# Changing a minibinder against a Fusarium heterokaryon incompatibility domain-containing protein

Target sequence: MPSLNRYFYEPLSAQDAVRLIVLYPATDQEVPLTCSIIQHRLSTQALGYYAVSYAWGKHQFSATLEIKCDGTSSNSLRITPNVDVLLRCLRASDETRCWWIDAICLDQENDAEKAEQIPAMGRIFAQAQQVHIWLGPRTR

Starting binder, 92 residues: DDDDLIPVIITFDPADDGTLRVEVQFGDDEVGVPIPPGKSGTVKFKVGDDNDVVIITIKNLEKKDHRHRVKVKVRDDDGNVIEFYLEVDVED

Computed backbone of the complex, before any changes:
Amino acid sequence: MPSLNRYFYEPLSAQDAVRLIVLYPATDQEVPLTCSIIQHRLSTQALGYYAVSYAWGKHQFSATLEIKCDGTSSNSLRITPNVDVLLRCLRASDETRCWWIDAICLDQENDAEKAEQIPAMGRIFAQAQQVHIWLGPRTR
Amino acid sequence: DDDDLIPVIITFDPADDGTLRVEVQFGDDEVGVPIPPGKSGTVKFKVGDDNDVVIITIKNLEKKDHRHRVKVKVRDDDGNVIEFYLEVDVED
Repeated sequence: MPSLNRYFYEPLSAQDAVRLIVLYPATDQEVPLTCSIIQHRLSTQALGYYAVSYAWGKHQFSATLEIKCDGTSSNSLRITPNVDVLLRCLRASDETRCWWIDAICLDQENDAEKAEQIPAMGRIFAQAQQVHIWLGPRTR
Repeated sequence: DDDDLIPVIITFDPADDGTLRVEVQFGDDEVGVPIPPGKSGTVKFKVGDDNDVVIITIKNLEKKDHRHRVKVKVRDDDGNVIEFYLEVDVED
């Protein structure tokens, strides 16, 4: 399988812009994760999405998410094992869904952008159609 | 196991009078809770057939400046806790 170029985030287009992932379906959980990343203005309220709150795991970016661009091109984003498992749980077998997940929707290497986005998280959760809370695996 | 991967799913529906209507789903169970301004609601679910529980606490903080703040805390008896806030715009 050919290697993919690294994904680089496009800057947010407006102060109230947030990123959403468009998570593509698969019938087999072993199929590689693929999505698109889009920008959504909170002020428009035109796009439905779900939001996730979850417990972070080890900060070991050993898994890969394929980001589809302009039709046939794709880039890769490195993700943690916890995010990989989470996305496979969220991925539907037969439909595409839009999700907000801070690990992916925030540019983790851009401290200035994060400082602007963190105060907006309350609005992000409030506008979501549902909030999904994943406590993580039980350890007992 | 599949029980370890079941999310709590919450839908928030604020009303004009500041009451927050909340639907909380866990597995096949679903509970609706109206929460007046300044009040809290608590929902508790059993996990599987044993004594383990998941507890959801939702605080409807009083309206300031046409915005409500809502605090959500979800915890289990393994010590896992998730907290977050929502900010909801309310029309007059």

The site centred on a target strand running from Q130 to G136. Binder strand 1 paired with its backbone, while strands 6 and 7 covered a largely hydrophobic patch including target F125, V131, I133 and L135. Binder aspartates gathered around target R138. Every structure and outcome here was computed, and none was measured.

## D4->Y/L86->H

Binder D4 lay against target R138, and L86 against target F125 and A126. With tyrosine and histidine in their places, the candidate ranked far worse than the starting design, which served as the reference. No reliable pose emerged. Histidine may have been too polar for the patch, though neither change was isolated.

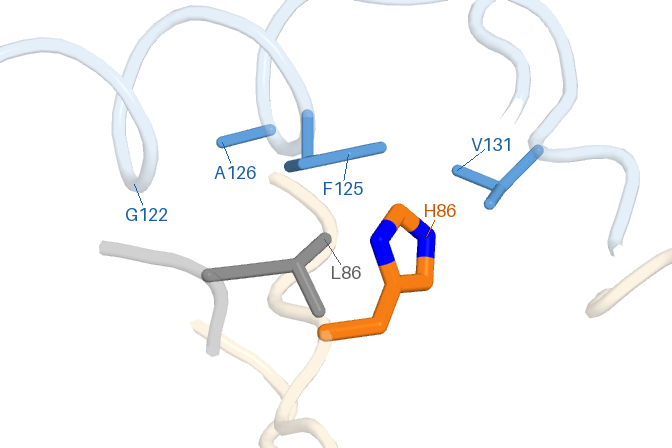
Binder L86->H near target F125 and A126, with the old side chain gray, the new one orange and target residues blue. Here and below, any dashes link polar atoms that lie close in one sampled model; the description keeps to bonds found in a majority of the models.

## V81->L/F84->M

Binder V81 only grazed target L135, whereas F84 sat among target S53, F125, V131 and I133. This pair of changes ranked far worse. Neither new residue held a steady contact, and binder D76 lost its salt bridge to target R138. Flexible methionine or bulkier leucine may have unseated strand 7.

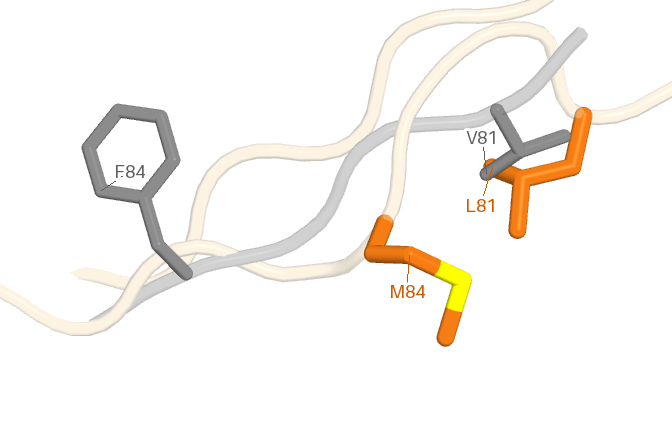
Binder V81->L/F84->M, with the old binder laid onto the new pose.

## P7->I/I10->L/F84->Q

Binder P7 touched target W134, I10 paired with target V131 and touched I133, and F84 covered the patch. The candidate ranked about the same, so the reference stayed.

I7 and L10 kept the old contacts, while Q84 hydrogen-bonded to target S53 but left V131 and I133. Binder D4 and I6 gained backbone hydrogen bonds to target R138 and L135, perhaps offsetting reduced packing and the lost D76 salt bridge.

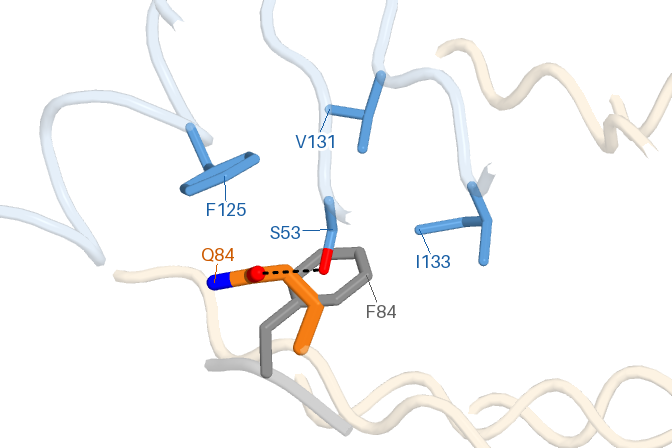
Binder F84->Q among target S53, F125, V131 and I133.

## I9->F/F12->M/D77->M

Binder I9 rested on target Q130 and H132, and F12 on target V131, while D77 had no steady partner. Changing all three ranked far worse and left the binder's placement uncertain. A ring at position 9 may have crowded the paired strands.

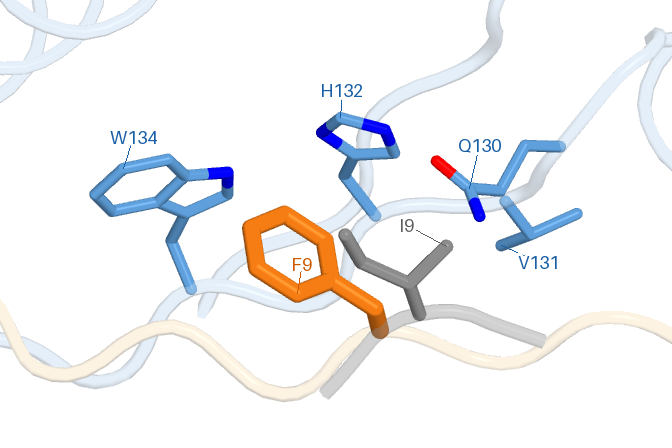
Binder I9->F beside target Q130 and H132.

## L86->D/E87->D

Aspartates replaced binder L86, which touched target F125 and A126, and E87, which shared a backbone hydrogen bond with target G122. The result ranked far worse, without a dependable pose. Burying a carboxylate against nonpolar groups is costly, making D86 the likelier cause.

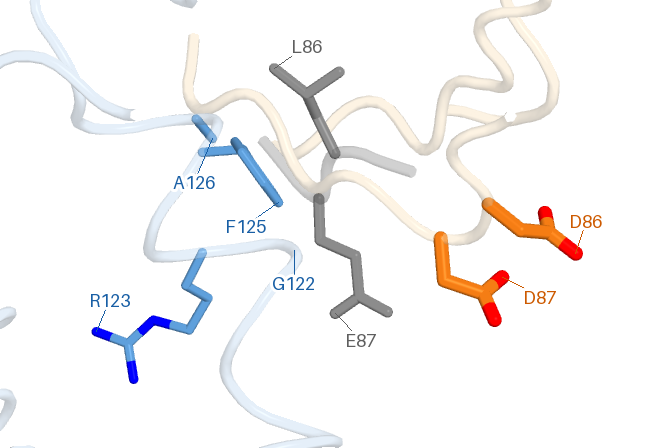
Binder L86->D/E87->D laid onto the earlier design's pose, near target G122, R123, F125 and A126.

## L5->W/V8->T

Binder L5 contacted target C89 and W134, and V8 both paired with and leaned on target I133. The candidate ranked worse. W5 additionally reached the target's L86 and G136, while T8 retained only the backbone pairing. The larger ring may have fitted poorly, or failed to compensate for a more polar position 8.

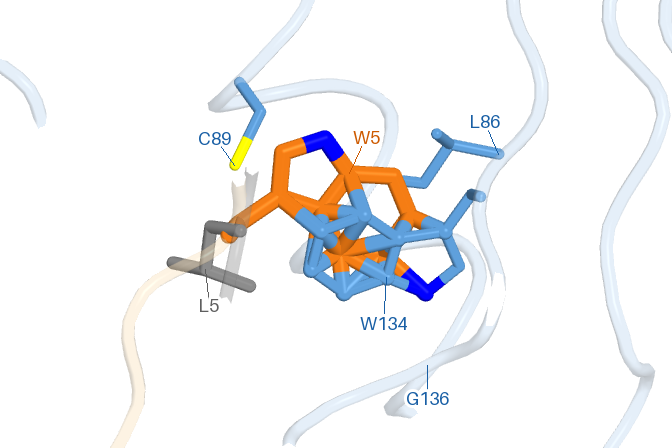
Binder L5->W among target L86, C89, W134 and G136.

## L5->N/I82->V/F84->Q

Binder L5 touched target C89 and W134, I82 touched target S53, Y54, I133 and L135, and F84 covered the adjoining patch. Together, these changes ranked far worse.

N5 kept only target W134, although V82 added target A55 and Q84 bonded to S53. Binder V8 and I10 stopped packing against target I133, and L86 left target A126. Shedding so much nonpolar surface may have been more than this reference could tolerate.

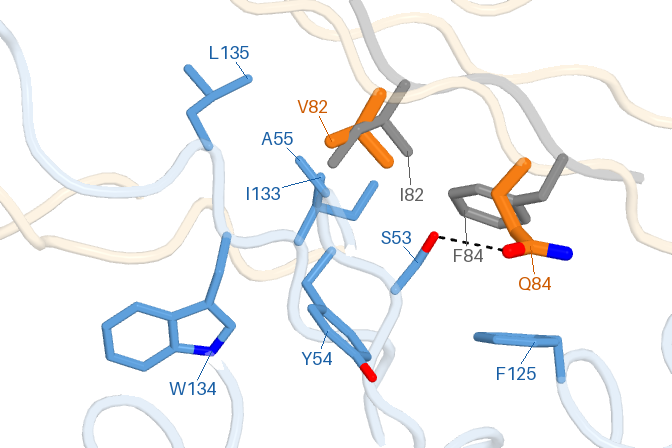
Binder I82->V/F84->Q near target S53, Y54, F125 and I133.

## V74->A/D78->E/L86->F

Binder V74 covered target I133 and L135, D78 met target R138 and the T139 backbone, and L86 touched target F125 and A126. The combination ranked worse.

E78 formed a salt bridge with target R138 and F86 reached target G122, but A74 lost target L135 and binder E87 lost its backbone bond. Alanine probably underfilled its space, and the ring may have displaced its neighbour.

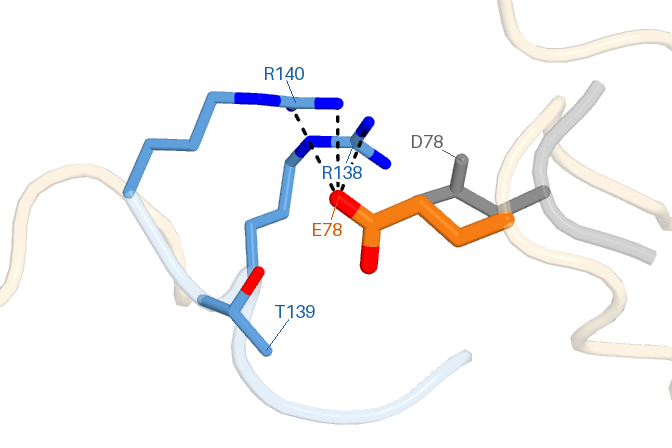
Binder D78->E beside target R138, T139 and R140.

## L5->I/I9->F/D52->E

Binder L5 lay on target C89 and W134, I9 lay on target Q130 and H132, and D52 formed a salt bridge with target R138. This candidate ranked far worse and could not be placed reliably. Both candidates carrying F9 had behaved this way, casting suspicion on the ring without isolating it.

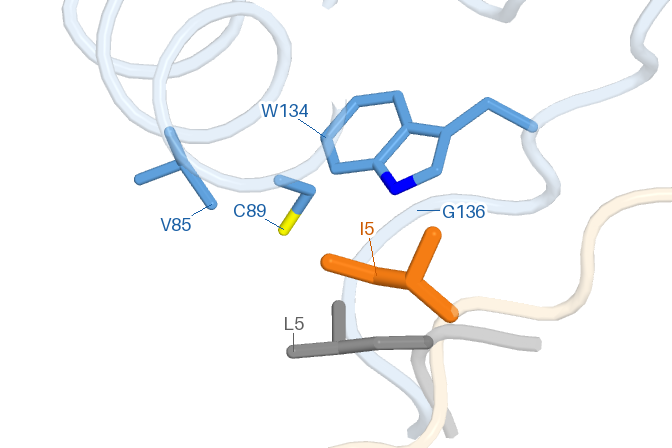
Binder L5->I near target C89 and W134.

## T11->R/V88->Y

Binder T11 only brushed target Q129 and Q130, and V88 scarcely reached target A126. With arginine and tyrosine there, the candidate ranked better and became the reference. R11 now rested against target Q130 and Y88 against target A126. Longer side chains probably closed gaps at the rim, and both changes were carried forward.

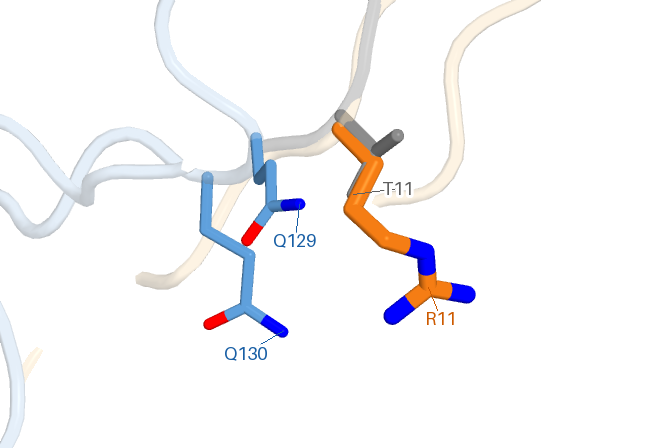
Binder T11->R beside target Q129 and Q130.

## D2->N/D13->E

Neither binder D2, in a loop, nor D13, in strand 1, had a steady target partner. The ranking hardly moved, and the changes were dropped. The new residues also lacked steady contacts, which probably explained their small effect.

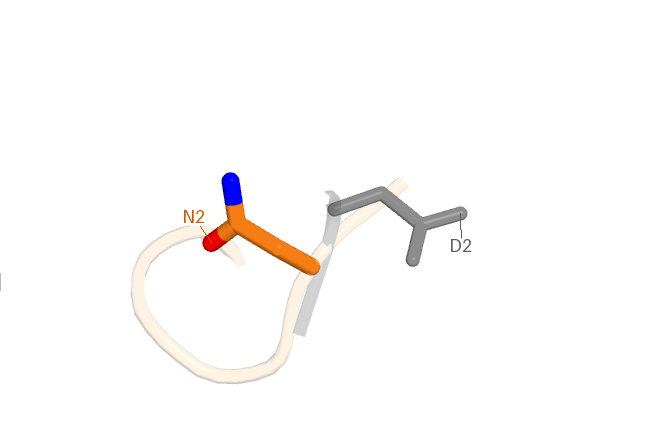
Binder D2->N, with no target residue close enough to draw.

## D78->E/Y85->D

Binder D78 hydrogen-bonded to the target T139 backbone, while Y85 skimmed target M121, G122 and F125. The candidate ranked about level with the reference and was not kept. E78 touched and hydrogen-bonded to target T139, and D85 remained marginal, suggesting a nearly even exchange.

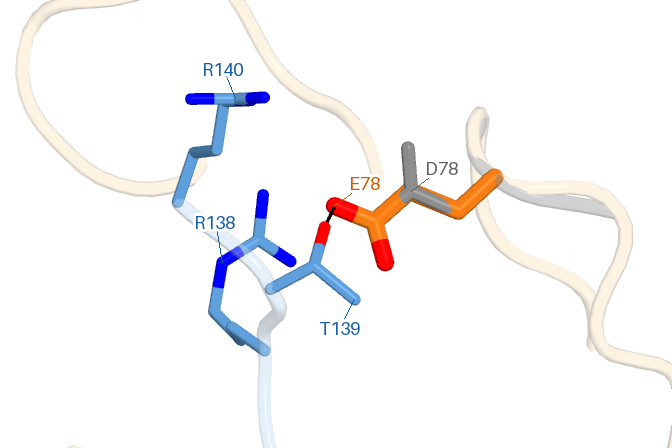
Binder D78->E near target R138, T139 and R140.

## I82->V/F84->Q

Binder I82 spanned target S53, Y54, A55, I133 and L135, and F84 met target S53, F125, V131 and I133. This pair ranked about the same, leaving the reference in place.

V82 kept every partner, while Q84 exchanged target V131 and I133 for a hydrogen bond to S53, apparently a fair trade. The pair had fared far worse alongside N5, but that candidate also lacked R11 and Y88, so asparagine alone could not be blamed.

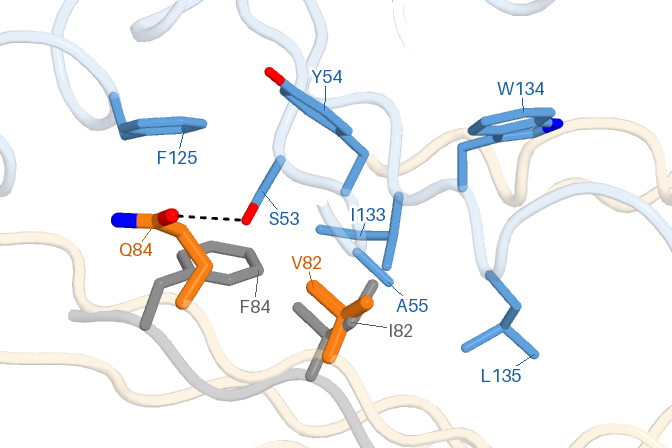
Binder I82->V/F84->Q among target S53, A55, F125 and L135.

## L5->N/P7->I/F84->Q

Binder L5 touched target C89 and W134, P7 touched W134, and F84 occupied the hydrophobic patch. The candidate ranked better, and all three changes passed into the new reference.

N5 stayed against target C89 and hydrogen-bonded to W134, I7 spanned target H132 and W134, and Q84 bonded to target S53. Binder D4 and I6 gained backbone bonds to target R138 and L135, although V8, I10 and V54 lost packing. The same extended pairing had accompanied I7 before, suggesting that removing proline, which suits strands poorly, let strand 1 pair further. No change was tested alone.

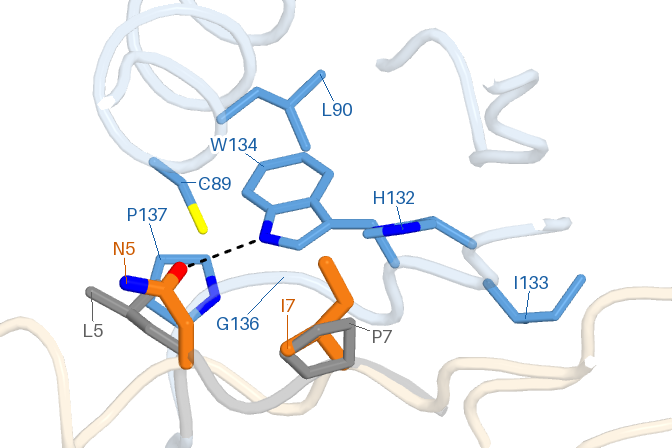
Binder L5->N/P7->I near target C89, H132 and W134.

## V74->A/D78->E/L86->F

In this reference, binder V74 contacted target I133 and L135, D78 bonded to target T139, and L86 touched target F125 and A126. The trio again ranked worse. E78 engaged target T139 more fully, but binder A74 and D76 lost target L135. F86 reached target V131 as binder F12 left it, suggesting competition between the rings.

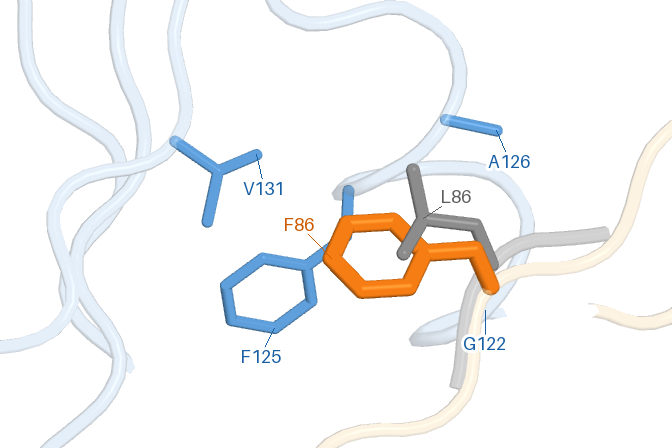
Binder L86->F beside target F125, A126 and V131.

## V8->A/F12->V/V74->L

Binder V8 paired with target I133, F12 touched target V131, and V74 covered target I133 and L135. The candidate ranked far worse, with no trustworthy pose. The smaller side chains may have undermined strand 1, or leucine may have crowded the patch, but there were no contacts to settle the matter.

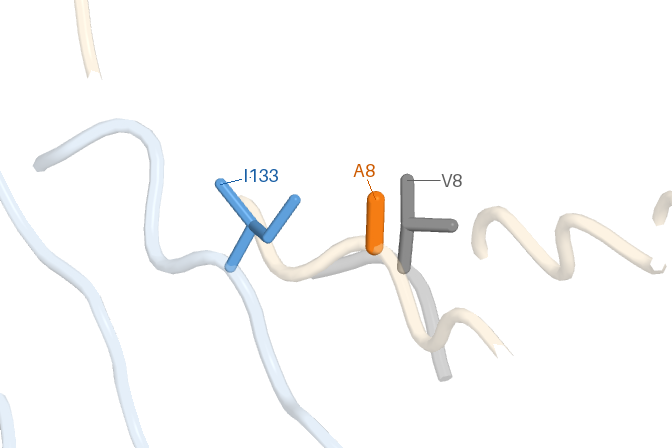
Binder V8->A beside target I133.

## D2->N/L86->Y

Binder D2 had no steady contact, while L86 sat against target F125 and A126. These changes ranked worse. N2 merely grazed target R138 and R140. Y86 traded target A126 for V131, which binder F12 lost, and Q84 stopped packing against target S53. Because N2 had been tolerated earlier, tyrosine's bulk was the likelier cause.

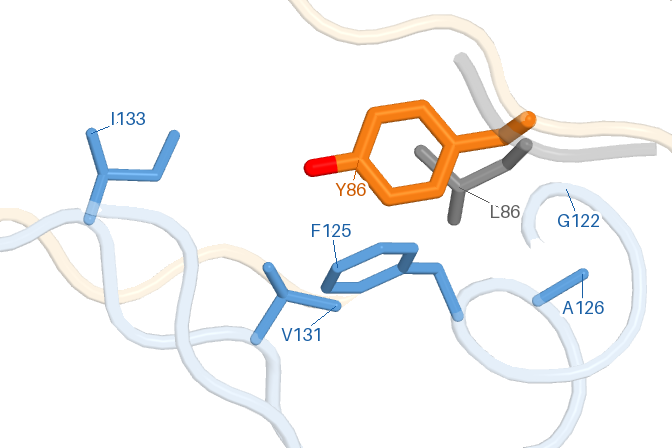
Binder L86->Y near target F125, A126 and V131.

## What the target wanted

The best design combined L5->N/P7->I/T11->R/F84->Q/V88->Y. It ranked far better than the start, with a confidently predicted interface.

Final sequence: DDDDNIIVIIRFDPADDGTLRVEVQFGDDEVGVPIPPGKSGTVKFKVGDDNDVVIITIKNLEKKDHRHRVKVKVRDDDGNVIEQYLEYDVED

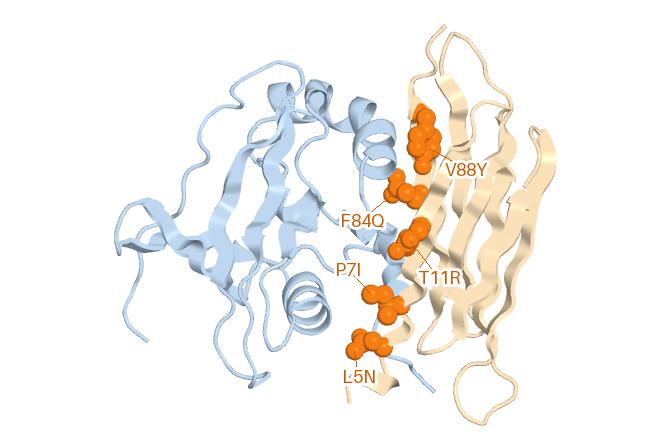
The final complex, with the target pale blue, the binder pale orange and side chains differing from the start as orange spheres.

The predictions favored extended backbone pairing, from binder D4 through I6 and V8 to I10, along the target from R138 to V131. Around it they favored isoleucine at binder positions 7 and 9, phenylalanine at 12, and the long R11 and Y88 together at the rim.

Medium aliphatic side chains suited the patch, with binder V74 and I82 over target I133 and L135, and binder L86 against target F125 and A126. Binder E87 held target G122 through its backbone, while D50 and D78 met target R138 and T139. The amides N5 and Q84 supplied hydrogen bonds to target W134 and S53, but ranked better only in company with I7, R11 and Y88.

The predictions disfavored candidates with a charged or aromatic residue at binder position 86, phenylalanine at 9, methionine at 84, or replacements for V8, F12 or V74. Each of these came with other changes, so the warnings remained inferences about combinations.